User: What chemical problem does a binder face on this Fur family transcriptional regulator from Shouchella?

Expert: The site spans helices and loops where aliphatic and aromatic side chains mingle with polar and charged ones. A minibinder must cover the greasy patches without leaving polar groups buried and unpaired. All structures here, and all verdicts on binding, are computed rather than measured.

User: The target is MDFNQCIRFLESEGVRCTTQRKAILQYILKNRNHPTAMEIYKDLVNRRLSNSLANVYANLDLLEKVELIRAIRYQKVPAKYEMATEAPHCHIVCDKCGGIKDLHYLSHSETLRKAVLNDTGFRLVDLSYELRGICQGCHEAHTL

The starting binder is GDVDRIPFSRFKTIDELYRFARRFFLERGLDVKELDDFYRYARKNGVPLEEIIESFEFLARLQ

Predicted starting complex, target first:
């Protein structure tokens, strides 16, 4: 989904596309590094497009509620954001530096769906992973 | 070390943190508008304390 498609989507949802809201969306589209609200705010301040941290959080909440973006929430890390229209994938967070990487593990297996149904009677409708590890930079640091 | 120059990280409640941070800003002649606005948003919407601490530290450094 490109920027113009996102704008049309917001308009179809009755959401006004303010200058600040557009800038937040452009930042997330351009930066696939899972930015935090604070990182977005710092960029907007540097570009003289916002001086309101509360406004950045409110815009992110709105964009999440209309399902244009997703929030990635791990304990002990600030919420991070990505476009909701990306292909299904998982996230892994580094316990040492807080960095996040995408893992393109596309879905749960049919074996898991059958096991859930057989063992519990539930039909599996969704699955999410909380993956934690130590990133390559952190575990390759040979300082003791 | 000497990396902890802004003393916001030791508070356990949002309200105690805010009262201290606001006094910290005023004593240094810093504008409190963004601090107050963000505090009201964060309290209403349940922003985690650790994010509020980082935010207050940045708002102080911005000025």
């Amino acid at each position: 989904m490109d920027f113009n498609q996102c704008i049309r989507f917001l308009e179809s949802e009755g959401v006004r596309c303010t200058t600040q809201r557009k800038a937040i969306l452009q930042y997330i589209l351009k930066n696939r590094n899972h930015p935090t609200a604070m990182e977005i705010y710092k960029d907007l301040v540097n570009r003289r497009l916002s001086n309101s941290l509360a406004n950045v959080y409110a815009n992110l909440d709105l964009l999440e509620k209309v399902e244009l973006i997703r929030a990635i929430r791990y304990q002990k890390v600030p919420a991070k954001y990505e476009m909701a229209t990306e292909a299904p994938h998982c996230h892994i967070v580094c316990d040492k530096c807080g960095g996040i990487k995408d893992l393109h593990y596309l879905s749960h297996s049919e074996t898991l769906r059958k096991a859930v149904l057989n063992d519990t009677g539930f039909r599996l409708v969704d699955l999410s992973y909380e993956l934690r590890g130590i990133c390559q930079g952190c575990h390759e640091a040979h300082t003791l | 070390g000497d990396v902890d120059r802004i003393p916001f990280s030791r508070f356990k409640t949002i309200d105690e943190l805010y009262r201290f941070a606001r006094r910290f800003f005023l004593e240094r002649g810093l504008d409190v508008k963004e601090l107050d606005d963000f505090y009201r948003y964060a309290r209403k919407n349940g922003v985690p304390l650790e994010e509020i601490i980082e935010s207050f530290e940045f708002l102080a450094r911005l000025q």

With that as the working design, is a variant with tryptophan in place of Tyr41, methionine in place of Ser55 and valine in place of Leu59 predicted to bind better?

Expert: No, it is predicted to be worse. The binder's Tyr41 lies against target Ala54, Tyr57 and Ala58 and hydrogen-bonds to the Tyr57 backbone, while Leu59 meets the target's own Tyr41. The variant has no reliable placement, so the cause is unclear.

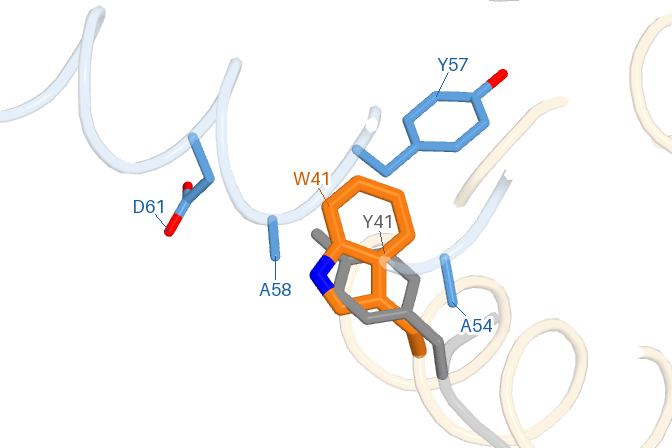
Tryptophan in place of binder Tyr41 near target Tyr57 and Asp61, with the old side chain gray, the new one orange and target residues blue. These views use one predicted model apiece and draw its polar contacts as dashes; only those that persist from model to model count as bonds in the text.

User: Suppose the binder had leucine in place of Phe38, valine in place of Tyr41, isoleucine in place of Glu51 and tyrosine in place of Phe58?

Expert: Binding would probably weaken. Phe38 and Tyr41, on the binder's second helix, both contact target Tyr57, and Glu51, on the third, hydrogen-bonds to it. Stripping away those rings and the carboxylate may explain why no clear complex emerges.

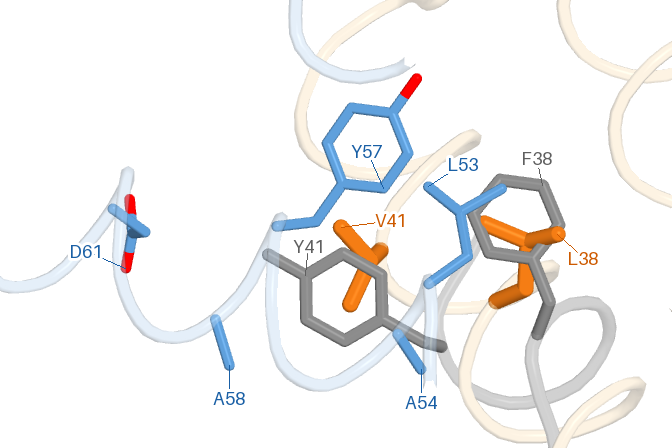
Valine in place of binder Tyr41 and leucine in place of Phe38, near target Leu53 and Tyr57.

User: Does lysine in place of Arg61 do anything to binding?

Expert: Not really, it is predicted to be neutral. Neither side chain steadily contacts the target, and the charge is conserved. The working design keeps arginine.

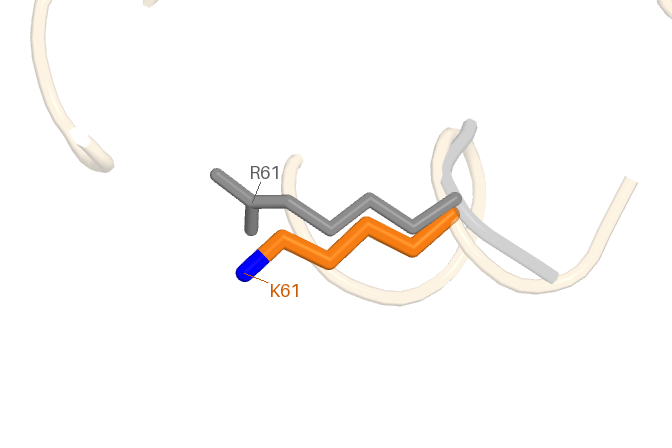
Lysine in place of binder Arg61, with no target residue close enough to draw.

User: Is it likely to be harmful to put tyrosine in place of Glu34, methionine in place of Asp37, aspartate in place of Glu51 and phenylalanine in place of Glu54?

Expert: Yes, likely harmful. Glu51 reaches target Tyr57 and the Ala79 backbone, and the shorter aspartate may fall short. But the other replacements also disturb the site's rim, and the variant's position is too uncertain to assign blame.

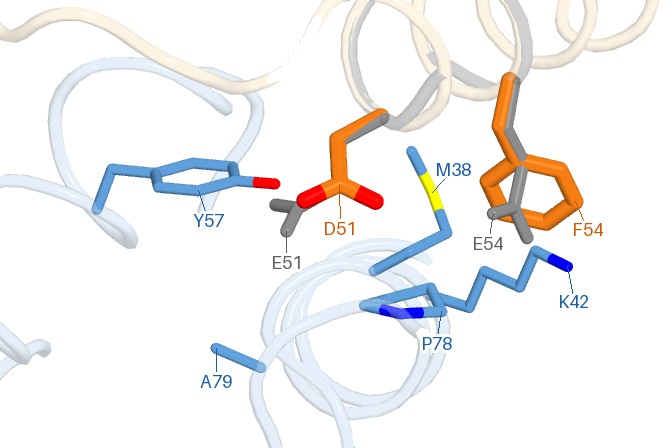
Aspartate in place of binder Glu51 and phenylalanine in place of Glu54, near target Met38, Tyr57 and Pro78.

User: How does glutamate in place of Phe38 look?

Expert: Poor; predicted binding deteriorates. The ring rests against target Leu53 and Tyr57, and without it no dependable arrangement appears. A carboxylate there would probably shed water without finding a countercharge.

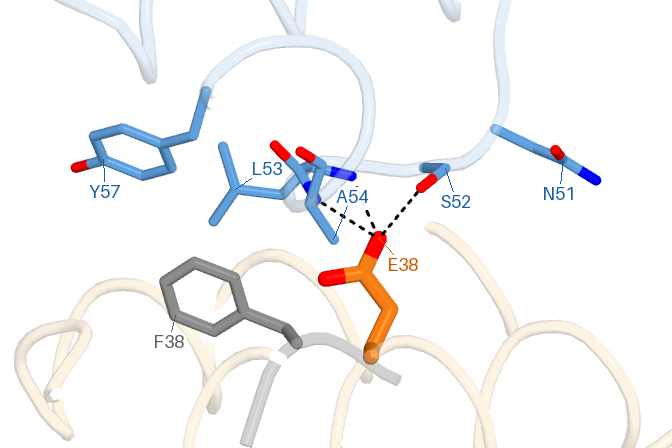
Glutamate in place of binder Phe38, near target Leu53 and Tyr57.

User: Is binding predicted to be better with aspartate in place of Tyr41, arginine in place of Glu51, isoleucine in place of Leu59 and phenylalanine in place of Leu62?

Expert: No, worse is predicted, with no well-defined complex. Aspartate removes a ring beside target Tyr57, arginine reverses a neighbouring charge, and Leu62's contact with target Val45 is put at risk. Any could matter.

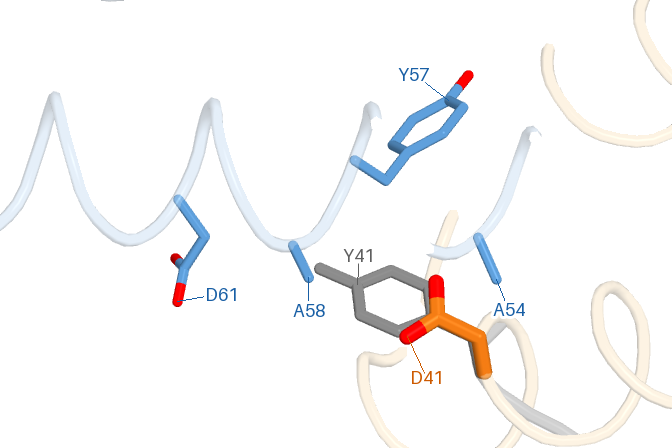
Aspartate in place of binder Tyr41, near target Tyr57 and Asp61.

User: What would happen with methionine in place of Ser55, glutamine in place of Phe58 and tyrosine in place of Leu59?

Expert: Binding would probably weaken. Binder Phe58 nestles among target Met38, Tyr41 and Lys42, a surface polar glutamine may cover poorly. Methionine could also crowd the spot where Ser55 grazes the target. The variant's uncertain placement leaves both possibilities open.

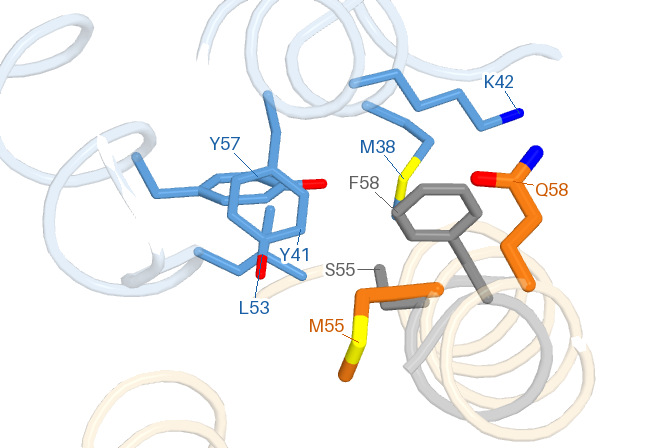
Glutamine in place of binder Phe58 and methionine in place of Ser55, near target Met38, Tyr41 and Leu53.

User: Do tyrosine in place of Glu34, tryptophan in place of Glu51 and glutamine in place of Phe58 affect binding?

Expert: Yes, they are predicted to weaken it, leaving no convincing fit. Glu34 borders target Ser52, and Glu51 makes polar links. The new rings there apparently cannot make up for what is lost, including Phe58's.

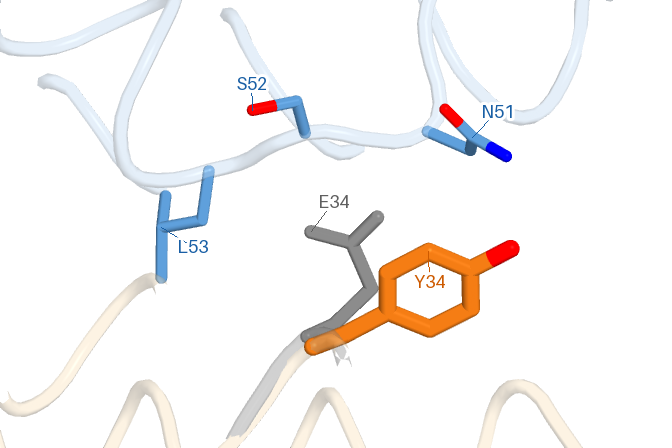
Tyrosine in place of binder Glu34, near target Asn51, Ser52 and Leu53.

User: Is glutamine in place of Arg10 likely to be harmful?

Expert: No, likely neutral. This binder loop position makes no lasting target contact with either residue. Arginine stays for now.

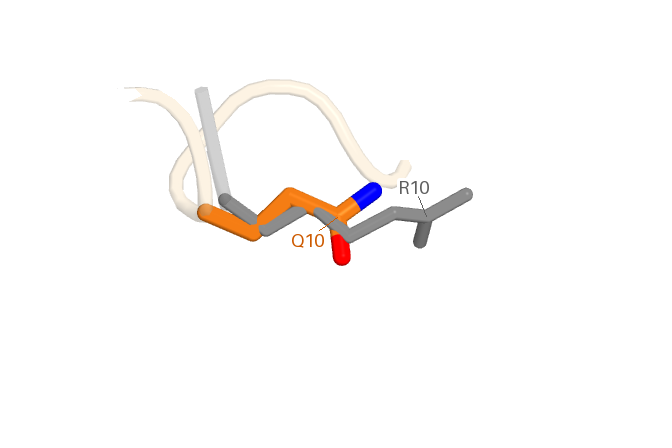
Glutamine in place of binder Arg10, with no target residue within drawing range.

User: How does asparagine in place of Glu34 look?

Expert: Poor; modelled binding declines. Glu34 leans against target Ser52, whereas the shorter, neutral asparagine leaves the binder without a settled position. That modest contact hardly explains the loss.

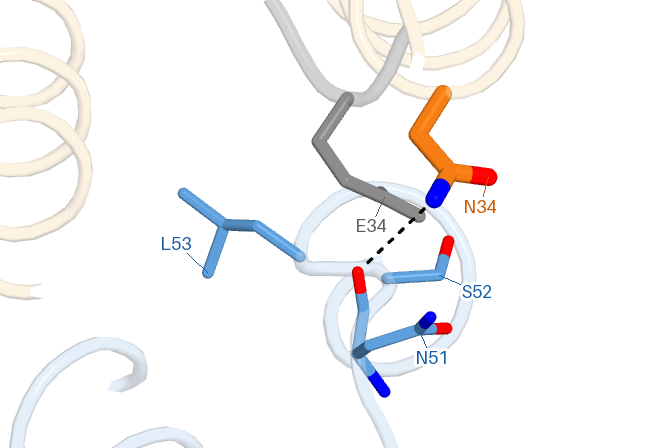
Asparagine in place of binder Glu34, beside target Asn51, Ser52 and Leu53.

User: Is the variant with leucine in place of Phe38 predicted to be the better binder?

Expert: No, it is predicted to be worse, with no trustworthy placement. Since both leucine and glutamate lose out, target Leu53 and Tyr57 seem to need a broad, flat ring, beyond mere greasiness.

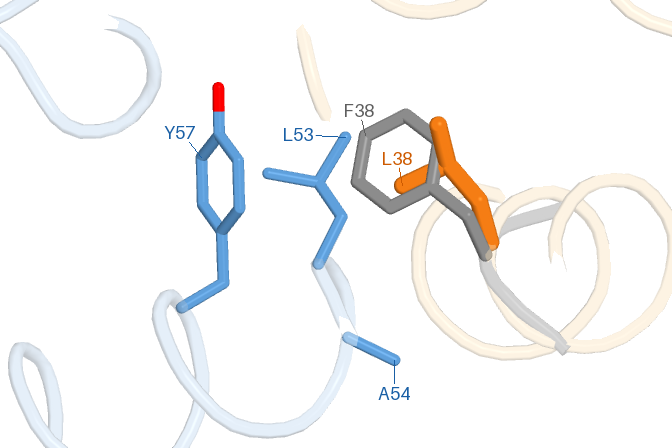
Leucine in place of binder Phe38, near target Leu53, Ala54 and Tyr57.

User: Suppose we put lysine in place of Phe38, valine in place of Tyr41, tryptophan in place of Ser55 and lysine in place of Leu62?

Expert: Binding would probably weaken. The rings against target Tyr57 go, and charges arrive opposite nonpolar Leu53 and Val45. No clear complex results, though losing Phe38 might suffice for that.

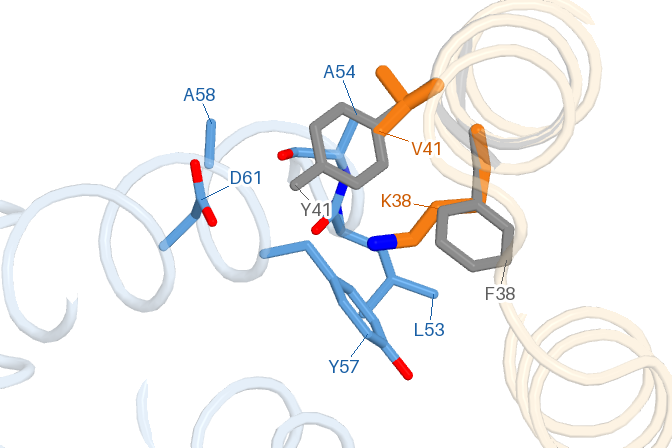
Valine in place of binder Tyr41 and lysine in place of Phe38, near target Leu53 and Tyr57.

User: Do glutamine in place of Arg10, leucine in place of Val47 and leucine in place of Pro48 change binding?

Expert: Yes, they are predicted to strengthen it, and this becomes the working design. In the loop between the binder's second and third helices, Leu47 keeps valine's contact with target Tyr57. Leu48 settles against target Lys76, Val77 and Pro78, where proline had no steady hold. That added nonpolar coverage is a plausible cause, though it is not isolated; Gln10 still makes no contact.

Elsewhere, binder Glu34 gains a hydrogen bond to target Ser52. Binder Tyr41 gives up target Ala54, Ala58 and the Tyr57 backbone bond, and now meets Asp61.

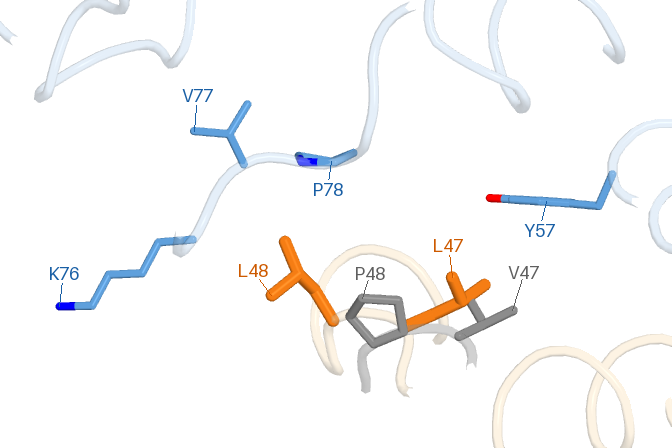
Leucine in place of binder Pro48 and of Val47, near target Tyr57, Lys76, Val77 and Pro78.

User: Is glutamate in place of Asp37 likely to be harmful?

Expert: No, likely neutral. Aspartate only brushes target Ala54, while the longer glutamate lies against it and hydrogen-bonds to Ser52. Binder Glu34, however, switches its hydrogen bond from Ser52 to target Tyr41, so the changes may amount to a reshuffle. Asp37 stays.

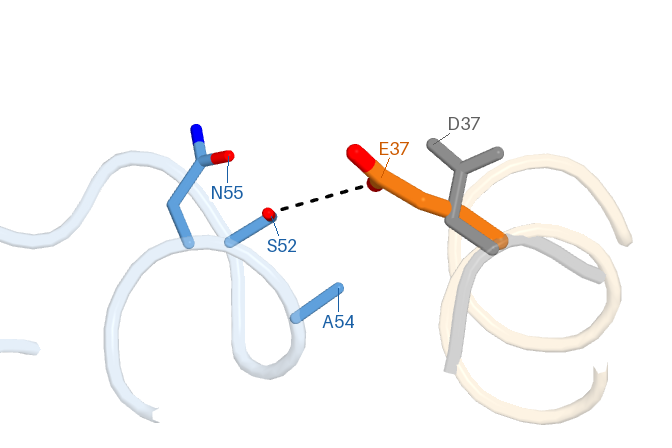
Glutamate in place of binder Asp37, near target Ser52, Ala54 and Asn55.

User: How does glutamate in place of Phe38 look in this working design?

Expert: Very poor; predicted binding drops sharply, and the complex becomes ill-defined. The new loop contacts apparently cannot offset trading the ring against target Leu53 and Tyr57 for a charge.

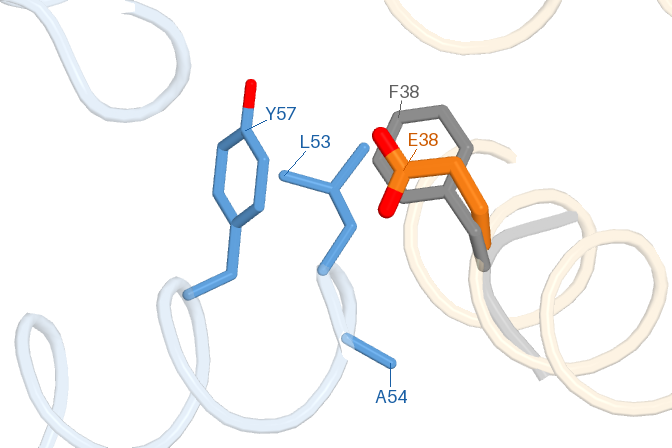
Glutamate in place of binder Phe38, beside target Leu53, Ala54 and Tyr57.

User: Is binding predicted to be better with proline in place of Glu34 and of Asp37, isoleucine in place of Leu47 and methionine in place of Phe58?

Expert: No, far worse is predicted, with no credible placement. Prolines lack the backbone hydrogen that helices rely on, so they may distort the helix carrying Phe38. The bond to target Ser52 and the ring against target Met38 also go.

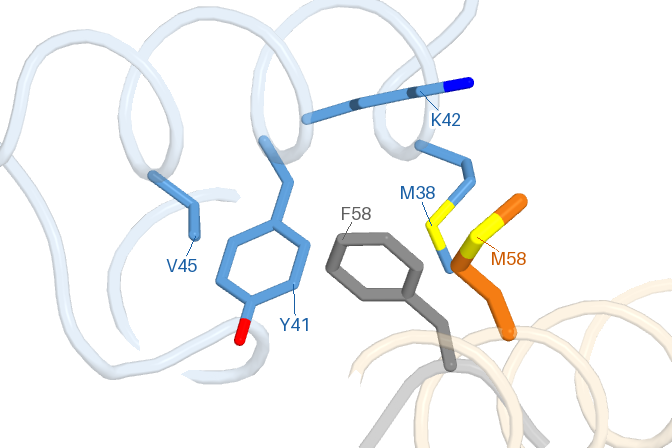
Methionine in place of binder Phe58, near target Met38, Tyr41, Lys42 and Val45.

User: What would happen with arginine in place of each of Glu34, Tyr41 and Glu51, and glutamine in place of Glu54?

Expert: Binding would probably weaken greatly. In the working design these residues hydrogen-bond to target Ser52, Asp61 and Tyr57 respectively, and Glu54 forms a salt bridge with Lys42. The variant finds no definite position, perhaps because it disrupts this network and adds positive charge near target lysines.

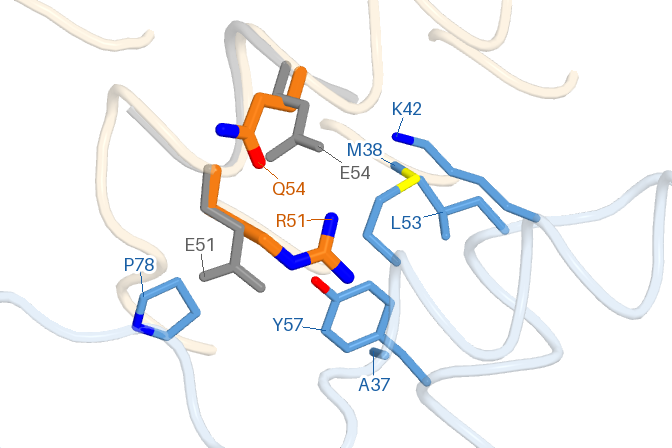
Arginine in place of binder Glu51 and glutamine in place of Glu54, near target Lys42, Tyr57 and Pro78.

User: Does asparagine in place of Glu34 do anything to binding now?

Expert: Yes, it is predicted to strengthen it, and it joins the working design. Glutamate's bond to target Ser52 gives way to an asparagine bond with the Asn51 backbone. The same replacement hurt the starting binder, so its value depends on context. Perhaps the altered loop holds the binder where the shorter amide can find a partner.

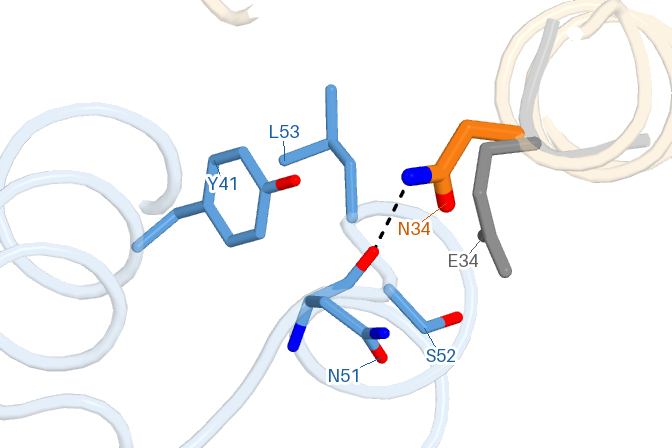
Asparagine in place of binder Glu34, near target Tyr41, Asn51, Ser52 and Leu53.

User: Is it likely to be harmful to put glutamate in place of Asp2 and of Val32, arginine in place of Glu50 and glycine in place of Ser55?

Expert: No, likely beneficial, and all are carried forward. Arg50 hydrogen-bonds to the backbone of target Lys76, where glutamate had no steady contact. Gly55, like serine, just skims target Met38 and Leu53, and positions 2 and 32 make no lasting contact. The new bond may help, but no replacement is isolated.

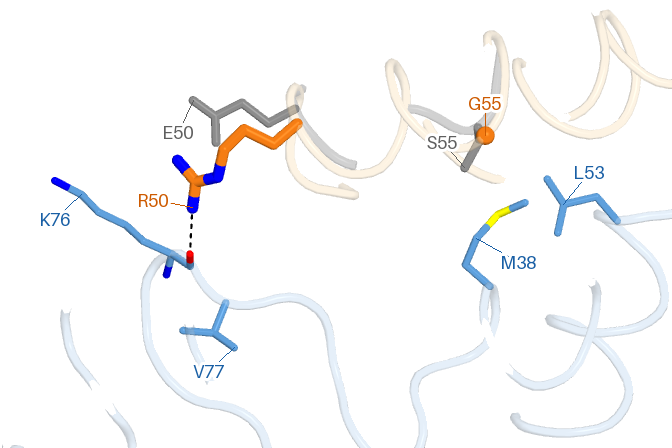
Glycine in place of binder Ser55 and arginine in place of Glu50, near target Met38, Leu53, Lys76 and Val77.

User: Which design is best overall?

Expert: That last variant, predicted to bind far better than the start, with a confidently modelled interface. Its sequence is GEVDRIPFSQFKTIDELYRFARRFFLERGLDEKNLDDFYRYARKNGLLLREIIEGFEFLARLQ

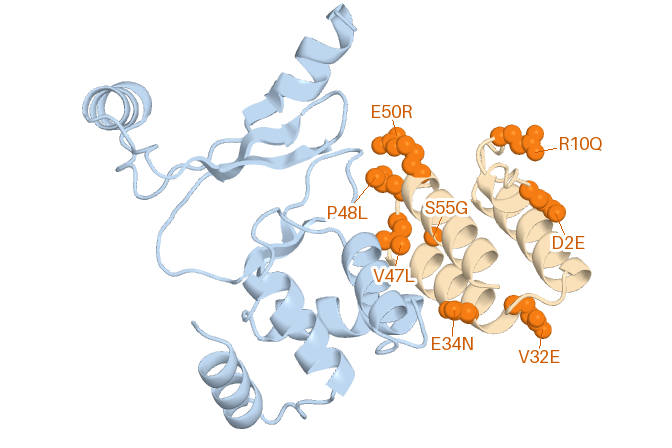
The final complex, with the target pale blue, the binder pale orange and side chains that differ from the start as orange spheres.

User: So what does this target want from a binder?

Expert: The predictions favor a nonpolar core around target Leu53 and Tyr57. Binder Phe38 has the clearest support, with Tyr41, Leu47 and Leu59 alongside. Phe58 covers target Met38, Tyr41 and Lys42, and Leu48 extends coverage over Lys76 to Pro78.

Around that core, they favor well-paired polar groups: binder Tyr41 with target Asp61, Glu51 with Tyr57, Glu54 with Lys42, and Arg50 with the Lys76 backbone. Asn34, which finally bonds to target Tyr41 and the Leu53 backbone, helps only in the later setting.

They argue against charged or aliphatic replacements for Phe38. More tentatively, since these changes come only in groups, they disfavor bulk at binder position 55, prolines in the second helix, and replacing binder Tyr41, Glu51 or Phe58.